The target was a DUF305 domain-containing protein from Methylobacteriaceae.

Target sequence: MVDRGYPLRRLRVKDYNDNDVRFIRGMIPHHEMAIRMASTEIVYGSNPWAKQLALSIKAAQKAEIDQMRAWLTQRGLSESGGGHSM

Starting minibinder sequence: SDAELIDRLFERAIRDLKLAIIMFNESQDKDAGASDEVREENREQLLDHIRFLKEYGSFVSPERYKDARELIKAAQKAMKAYGVEDEFFEE

Predicted complex (target, then binder):
Amino acid sequence: MVDRGYPLRRLRVKDYNDNDVRFIRGMIPHHEMAIRMASTEIVYGSNPWAKQLALSIKAAQKAEIDQMRAWLTQRGLSESGGGHSM
Amino acid sequence: SDAELIDRLFERAIRDLKLAIIMFNESQDKDAGASDEVREENREQLLDHIRFLKEYGSFVSPERYKDARELIKAAQKAMKAYGVEDEFFEE
């Protein structure tokens, strides 16, 4: 839900709470860390099983970072904001 | 739905922790030839993934955090077996 024309309706009801926002904001850098970890295993690891897991983690998590960023943008929220539920 | 997204992302954090545990354990194998820098990096990555789950787990997905806590315990036990001191677990 995008809030673009505020004076026209009661569109300010949120579908999410502060815990959701806090989690999404924390999860973005966590995913970036996981991508770095997976990249290290792909390049330097010797275990084929672990390298395959790392490849799947890296691919899936890049798309999820885009999704999390879009989720925040669609709601007018920044990645680094310090909002409270109040 | 937002709940489905949150749940899926939490499962991803658990899967990330599993890889971090594997990489930590493999870097401790002396015959594998990992440098001290690699061992330290893998330890820090494992600690970071544990910290993330501890910080967000109980309020985001309490039911799934029950399983994550068991994995965290197993990871911490493995780290202690390789000489990682308890002070690293308090961050």
């Amino acid at each position: 839900m995008v809030d673009r024309g505020y004076p026209l309706r009661r569109l300010r009801v949120k579908d999410y709470n502060d815990n959701d926002v806090r989690f999404i904001r924390g999860m973005i850098p966590h995913h970036e860390m996981a991508i770095r970890m997976a990249s290290t295993e792909i390049v330097y690891g010797s275990n084929p099983w672990a390298k395959q897991l790392a490849l799947s983690i890296k691919a899936a998590q890049k798309a999820e970072i885009d999704q999390m960023r879009a989720w925040l943008t669609q709601r007018g929220l920044s990645e680094s904001g310090g909002g409270h539920s109040m | 739905s937002d709940a489905e997204l949150i749940d899926r992302l939490f499962e991803r954090a658990i899967r990330d922790l599993k890889l971090a545990i594997i990489m930590f354990n493999e870097s401790q194998d002396k015959d594998a030839g990992a440098s001290d820098e690699v061992r330290e990096e893998n330890r820090e990555q494992l600690l970071d993934h544990i910290r993330f789950l501890k910080e967000y787990g109980s309020f985001v997905s309490p039911e799934r955090y029950k399983d994550a806590r068991e994995l965290i315990k197993a990871a911490q036990k493995a780290m202690k077996a390789y000489g990682v001191e308890d002070e690293f677990f308090e961050e």

All structures and binding effects described here were predicted by computation, and none was measured in a laboratory.

The first step changed the binder's leucine 5 to lysine and leucine 9 to asparagine, and the variant was predicted to bind far worse than its parent, the starting design. In the first helix, Leu5 had rested against the target's Gln67 and Trp71, and Leu9 against Phe23, Met27, Glu64 and Met68. The variant could not be placed reliably, plausibly because polar side chains suited this largely hydrophobic surface poorly.

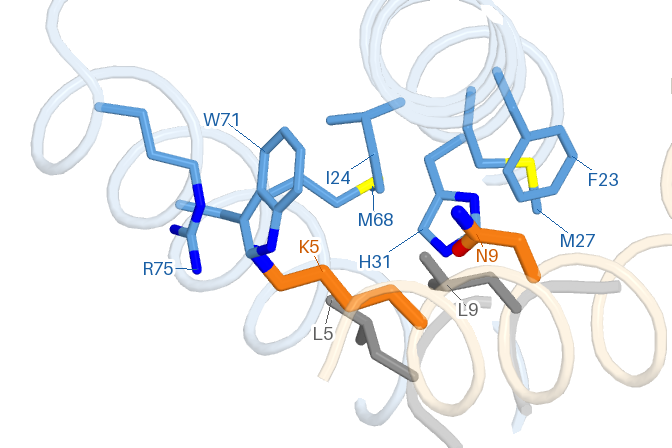
Leucine 5 to lysine and leucine 9 to asparagine, overlaid on the parent's pose near target Phe23, Met27, Met68 and Trp71, with old side chains gray, new ones orange and target residues blue. Dashes in these pictures mark polar contacts in a single prediction; the discussion ignores those that don't recur across predictions.

Aspartate 2 to tyrosine, compared with the parent, gave much weaker predicted binding. Asp2 had formed a hydrogen bond with the target's Trp71 and a salt bridge with Arg75. Tyr2 lay against both and hydrogen-bonded to the target's Asp15 and Arg75, but the salt bridge was gone, and the binder's Phe52 and Val60 lost contact with target Phe23. The bulky ring may have shifted the binder.

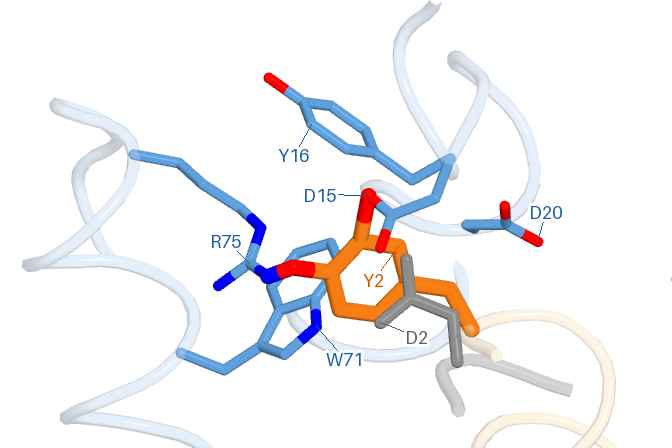
Aspartate 2 to tyrosine, with target Asp15, Trp71 and Arg75.

With isoleucine 22 to leucine and valine 60 to phenylalanine, modelled affinity fell sharply. Ile22, in the first helix, had touched the target's Trp49, and Val60, in a loop, had touched Phe23. Both positions stayed hydrophobic, which suggested a problem of shape or size, but no dependable complex emerged to show it.

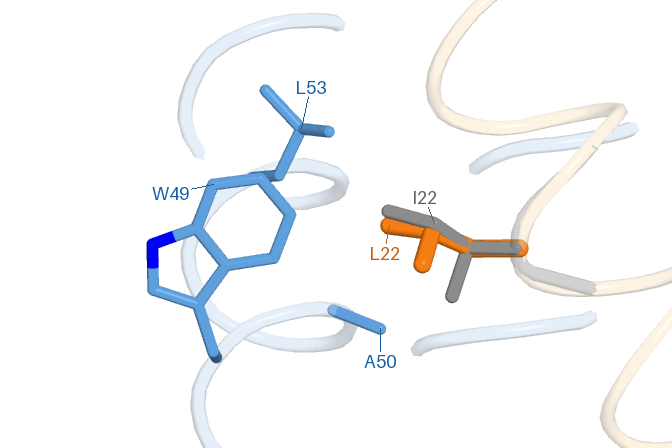
Isoleucine 22 to leucine, with target Trp49, Ala50 and Leu53.

Changing methionine 23 to glycine and tyrosine 56 to leucine was predicted to be highly detrimental to binding. Met23 had covered the target's Met37, Thr40 and Glu41, while Tyr56, in the second helix, had met Arg22 and Phe23. The variant's position on the target was unresolved. Glycine removes side-chain packing and tends to destabilize helices, making it a reasonable but unproven suspect.

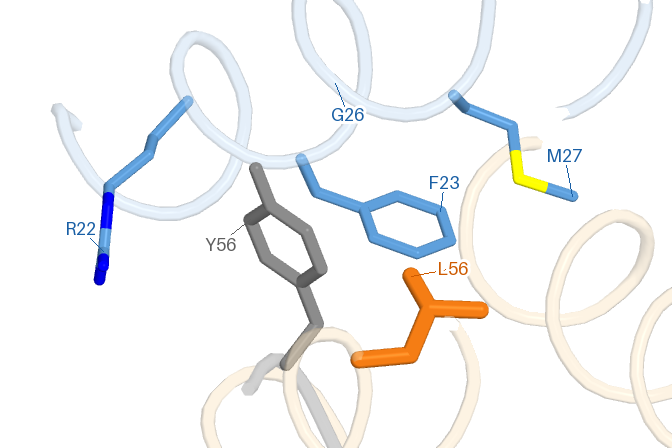
Tyrosine 56 to leucine, overlaid on the parent's pose near target Arg22, Phe23 and Gly26.

For arginine 8 to lysine with arginine 15 to glutamine, computed binding strength was higher than the parent's. Both first-helix arginines had only grazed the target. Lys8 lay against the target's Glu64 and hydrogen-bonded to Gln67, and Gln15 settled on Leu53, although the binder's Glu26 lost its hydrogen bond to target Asn47. The smaller side chains apparently fitted more closely, and both were carried forward.

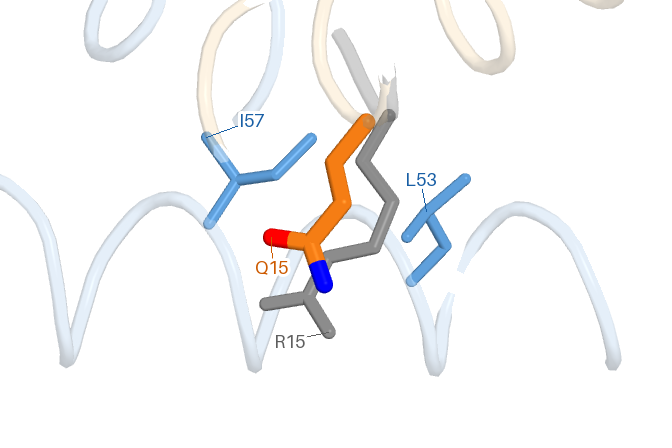
Arginine 15 to glutamine, with target Leu53 and Ile57.

Alanine 20 to isoleucine and isoleucine 22 to leucine made the binder bind worse in the prediction. Ile20 touched the target's Met37, as alanine had, and Leu22 added Trp49 to an existing contact with Ala50. Elsewhere, the binder's Met23 left target Thr40, His49 lost its hydrogen bond to target His30, and Val60 left target Asp20. Extra bulk or altered branching may have disturbed the neighboring fit.

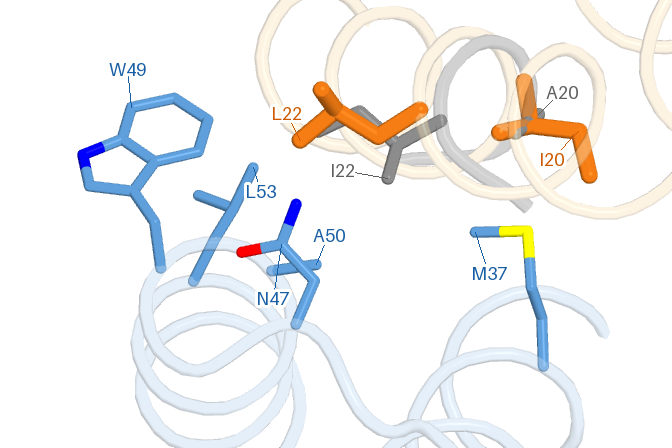
Alanine 20 to isoleucine and isoleucine 22 to leucine, with target Met37, Trp49 and Ala50.

Arginine 12 to serine, set against the parent, was stronger in predicted binding. Arg12 had contacted the target's His31 and formed a salt bridge with Glu64. Ser12 instead hydrogen-bonded to Glu64 and sat against Gln61, with a backbone hydrogen bond to it. The binder's Glu26 regained target Asn47 and Phe59 reached target Phe23, while Asp2, Ile6 and Phe52 lost some packing. A close polar fit seemed to outweigh the salt bridge, and Ser12 was kept.

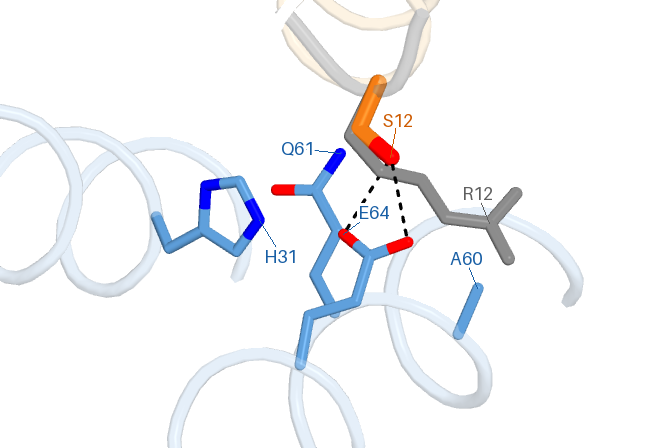
Arginine 12 to serine, with target His31, Gln61 and Glu64.

After leucine 19 to tryptophan and phenylalanine 59 to tyrosine, expected affinity was greatly diminished. Leu19 had occupied a hydrophobic site formed by the target's Met37, Ala38, Ala50, Leu53, Ala54 and Ile57. Phe59, in the second helix, had lain on Asn19, Arg22 and Phe23. No convincing binding mode was found. Tryptophan may have been too large for its site, though the tyrosine could also have contributed.

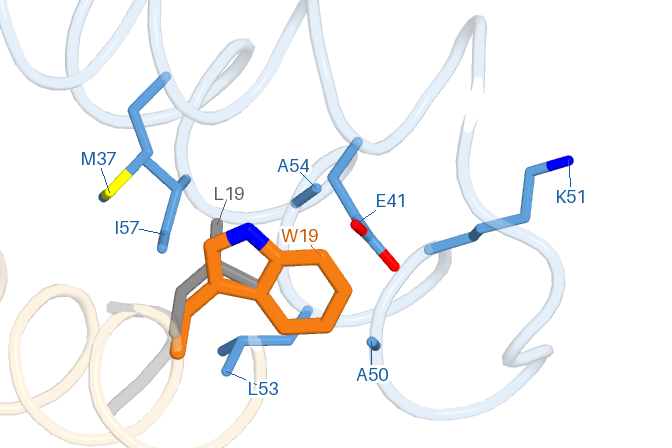
Leucine 19 to tryptophan, overlaid on the parent's pose near target Met37, Leu53, Ala54 and Ile57.

Lysine 30 to proline with aspartate 48 to glutamate was predicted to be roughly neutral for binding. Position 30, in a loop, made no lasting target contact in either form. In the second helix, the longer Glu48 leaned on the target's Met33, which aspartate had scarcely reached. The binder's Asp2, Ile6 and Phe52 recovered their packing while Phe59 left target Phe23. With no clear gain, neither substitution was kept.

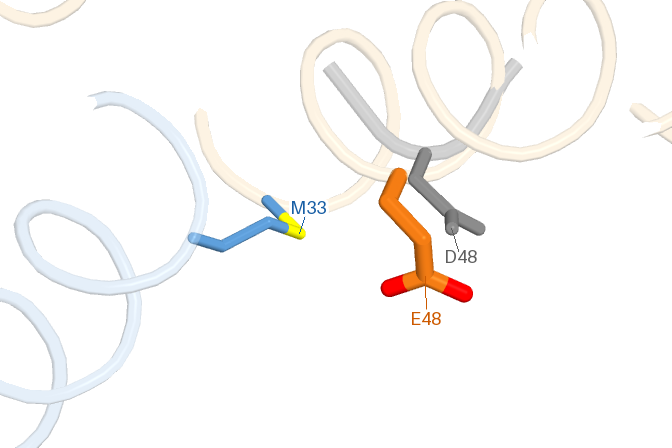
Aspartate 48 to glutamate, with target Met33.

For leucine 19 to glutamine with phenylalanine 59 to serine, modelled binding strength was far below the parent's. Gln19 retained only the target's Leu53 and Ile57 from leucine's site, and Ser59 merely brushed Asn19, losing Arg22 and Phe23. The binder's Gln15 also left target Ile57. Reduced hydrophobic burial in both helices was the likely cause.

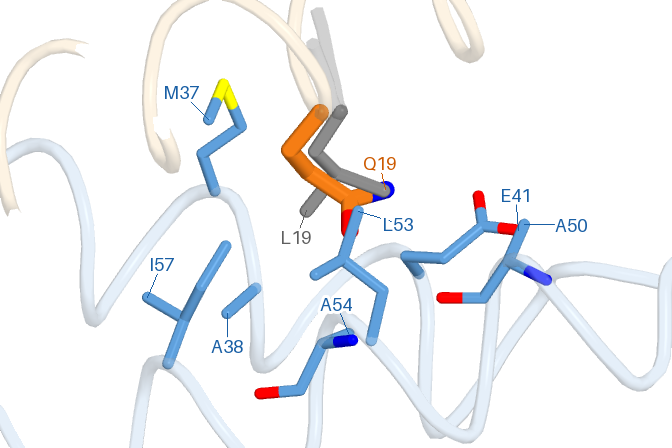
Leucine 19 to glutamine, with target Met37, Ala38, Leu53 and Ile57.

Aspartate 2 to lysine and phenylalanine 59 to isoleucine yielded a design expected to bind much worse. Asp2 had paired with the target's Arg75, though it also sat near the like-charged Asp20. Lysine could have traded one repulsion for another, and isoleucine removed the ring that had lain on target Phe23. The complex was too uncertain to test either explanation.

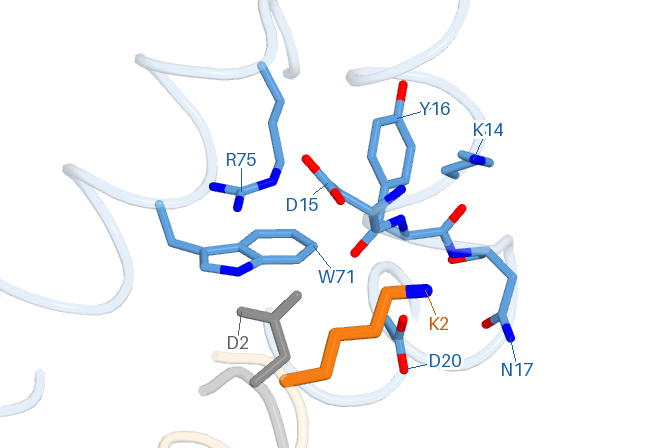
Aspartate 2 to lysine, overlaid on the parent's pose near target Asp20, Trp71 and Arg75.

Aspartate 2 to methionine with aspartate 48 to lysine, versus the parent, gave stronger computed binding. Met2 gave up the salt bridge and hydrogen bond but nestled against the target's Asp20, Ile24 and Trp71, removing the like-charge pairing with Asp20. Lys48 reached target Met33, while the binder's Lys8 and Phe59 lost target Glu64 and Arg22, respectively. Glu48 had also reached Met33 without a clear gain, hinting at a role for Met2, but neither substitution was tested alone. Both were carried forward.

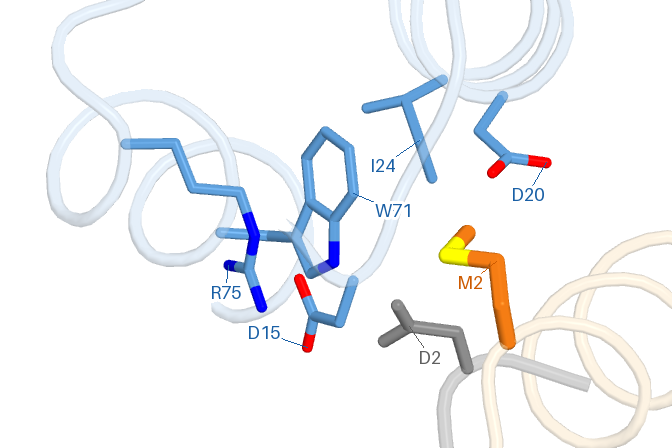
Aspartate 2 to methionine, with target Asp20, Ile24, Trp71 and Arg75.

With methionine 2 to isoleucine and phenylalanine 10 to valine, predicted affinity declined. Ile2 touched the same target residues as Met2, and Val10 rested on target Phe23, which Phe10 had only skimmed. The binder's Leu5 and Lys8 even gained packing, so the contacts did not explain the decline.

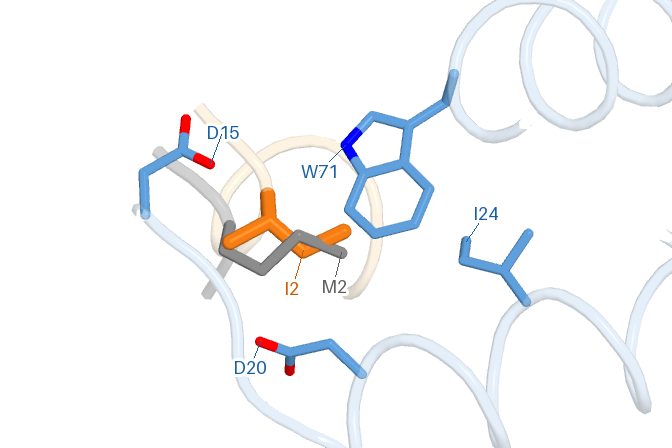
Methionine 2 to isoleucine, with target Asp20, Ile24 and Trp71.

Alanine 20 to threonine with tyrosine 56 to isoleucine was predicted to be detrimental to binding. Thr20 still touched the target's Met37, and Ile56 kept Phe23 but lost Gly26. The binder's His49 left target Ala34, although Lys8 and Asp16 gained contacts. Both new residues are beta-branched, a shape that helices tend to accommodate poorly.

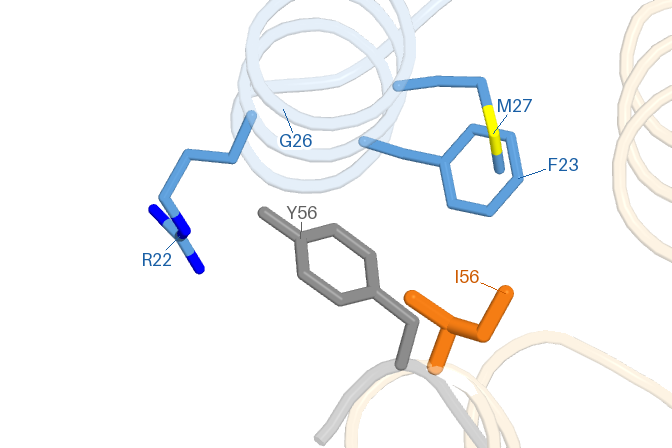
Tyrosine 56 to isoleucine, with target Phe23 and Gly26.

For tyrosine 56 to lysine alone, computed binding strength was about level with the parent's, and the parent was retained. Like isoleucine, lysine kept the target's Phe23 and lost Gly26, and the binder's Lys8 again met target Glu64. Neither the ring nor the Gly26 contact therefore seemed essential, which pointed to Thr20 or the branching of Ile56 in the preceding step.

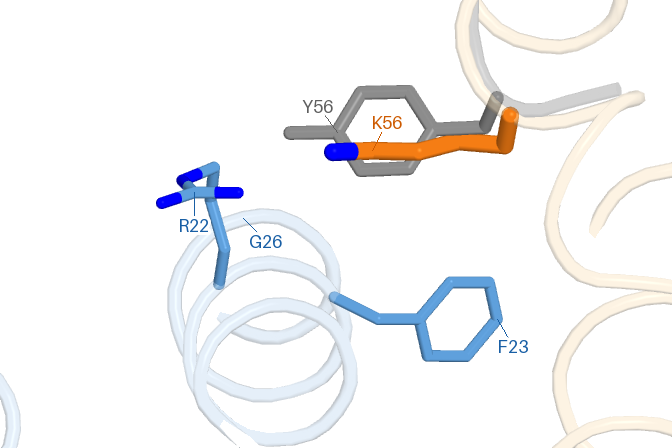
Tyrosine 56 to lysine, with target Arg22, Phe23 and Gly26.

Glutamine 45 to phenylalanine and phenylalanine 52 to tyrosine, both in the second helix, made the modelled binding worse. Phe45 lay on the target's Met33 and Met37, which glutamine had hardly touched, and Tyr52 kept Met27 and His30. These contacts offered no explanation, though burying the new hydroxyl may have carried a cost.

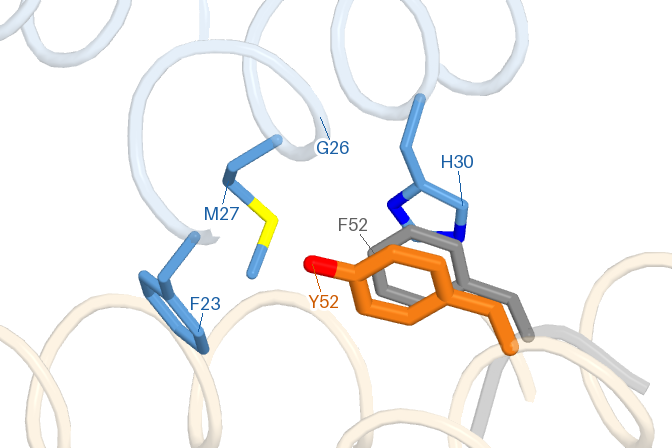
Phenylalanine 52 to tyrosine, with target Met27 and His30.

Leucine 5 to glutamine with phenylalanine 59 to tyrosine, relative to the parent, was far weaker in predicted binding. Leu5 had made only light contact with the target's Ile24 and Trp71, and Phe59 had lain on Asn19 and Phe23. The variant had no reliable placement. Each position had featured in earlier large losses, always with another substitution, so their effects could not be separated.

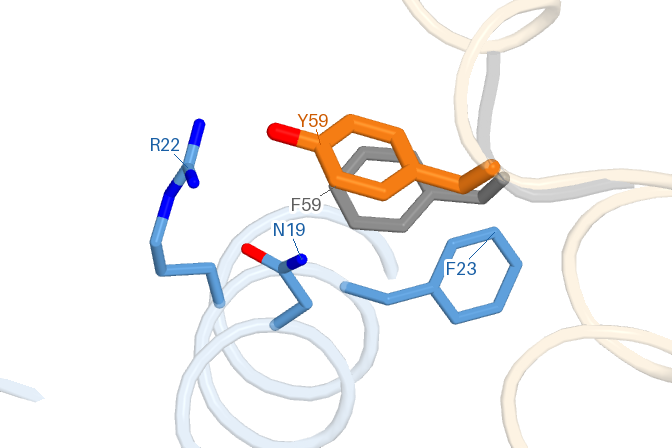
Phenylalanine 59 to tyrosine, overlaid on the parent's pose near target Asn19, Arg22 and Phe23.

The best design came from the twelfth step and carried Met2, Lys8, Ser12, Gln15 and Lys48. It was predicted to bind far better than the starting design, with a confidently modelled interface.

Final sequence: SMAELIDKLFESAIQDLKLAIIMFNESQDKDAGASDEVREENREQLLKHIRFLKEYGSFVSPERYKDARELIKAAQKAMKAYGVEDEFFEE

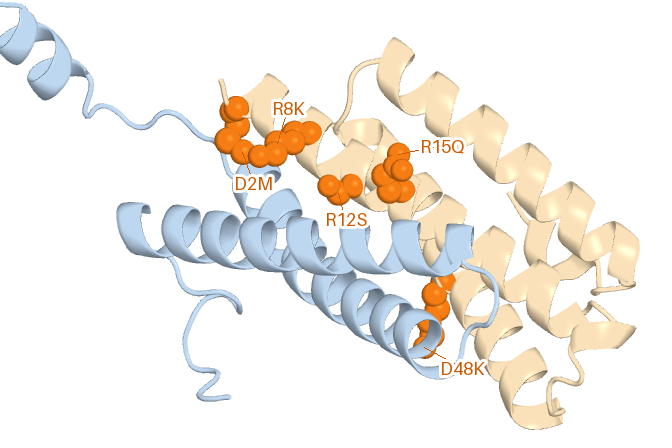
The final complex, with the target pale blue, the binder pale orange and side chains that differ from the start shown as orange spheres.

Overall, the predictions favored two helices presenting well-fitted hydrophobic side chains. The binder's Leu19 and Met23 covered the target surface around Met37, with Leu19 extending to Leu53 and Ile57. Its Ile6, Leu9, Phe52 and Phe59 covered the patch around target Phe23 and Met27, and a flexible, nonpolar Met2 met target Ile24 and Trp71. Polar contacts came from a small Ser12 at target Gln61 and Glu64, Asp16 at Gln61, Glu26 at Asn47 and His49 at His30. Lysine at binder position 8 and glutamine at 15 were jointly preferred to arginines, position 48 reached target Met33 with a longer side chain, and position 56 accepted tyrosine or lysine.

The predictions disfavored tyrosine at binder position 2. They also disfavored designs with polar residues at 5, 9 or 19, tryptophan at 19, branched residues in place of Ala20, leucine at 22, glycine at 23, or any tested replacement for Phe59, although that evidence all came from paired substitutions. Added bulk and extra contacts did not reliably improve predicted binding, and salt bridges proved dispensable where a closer-fitting side chain took their place.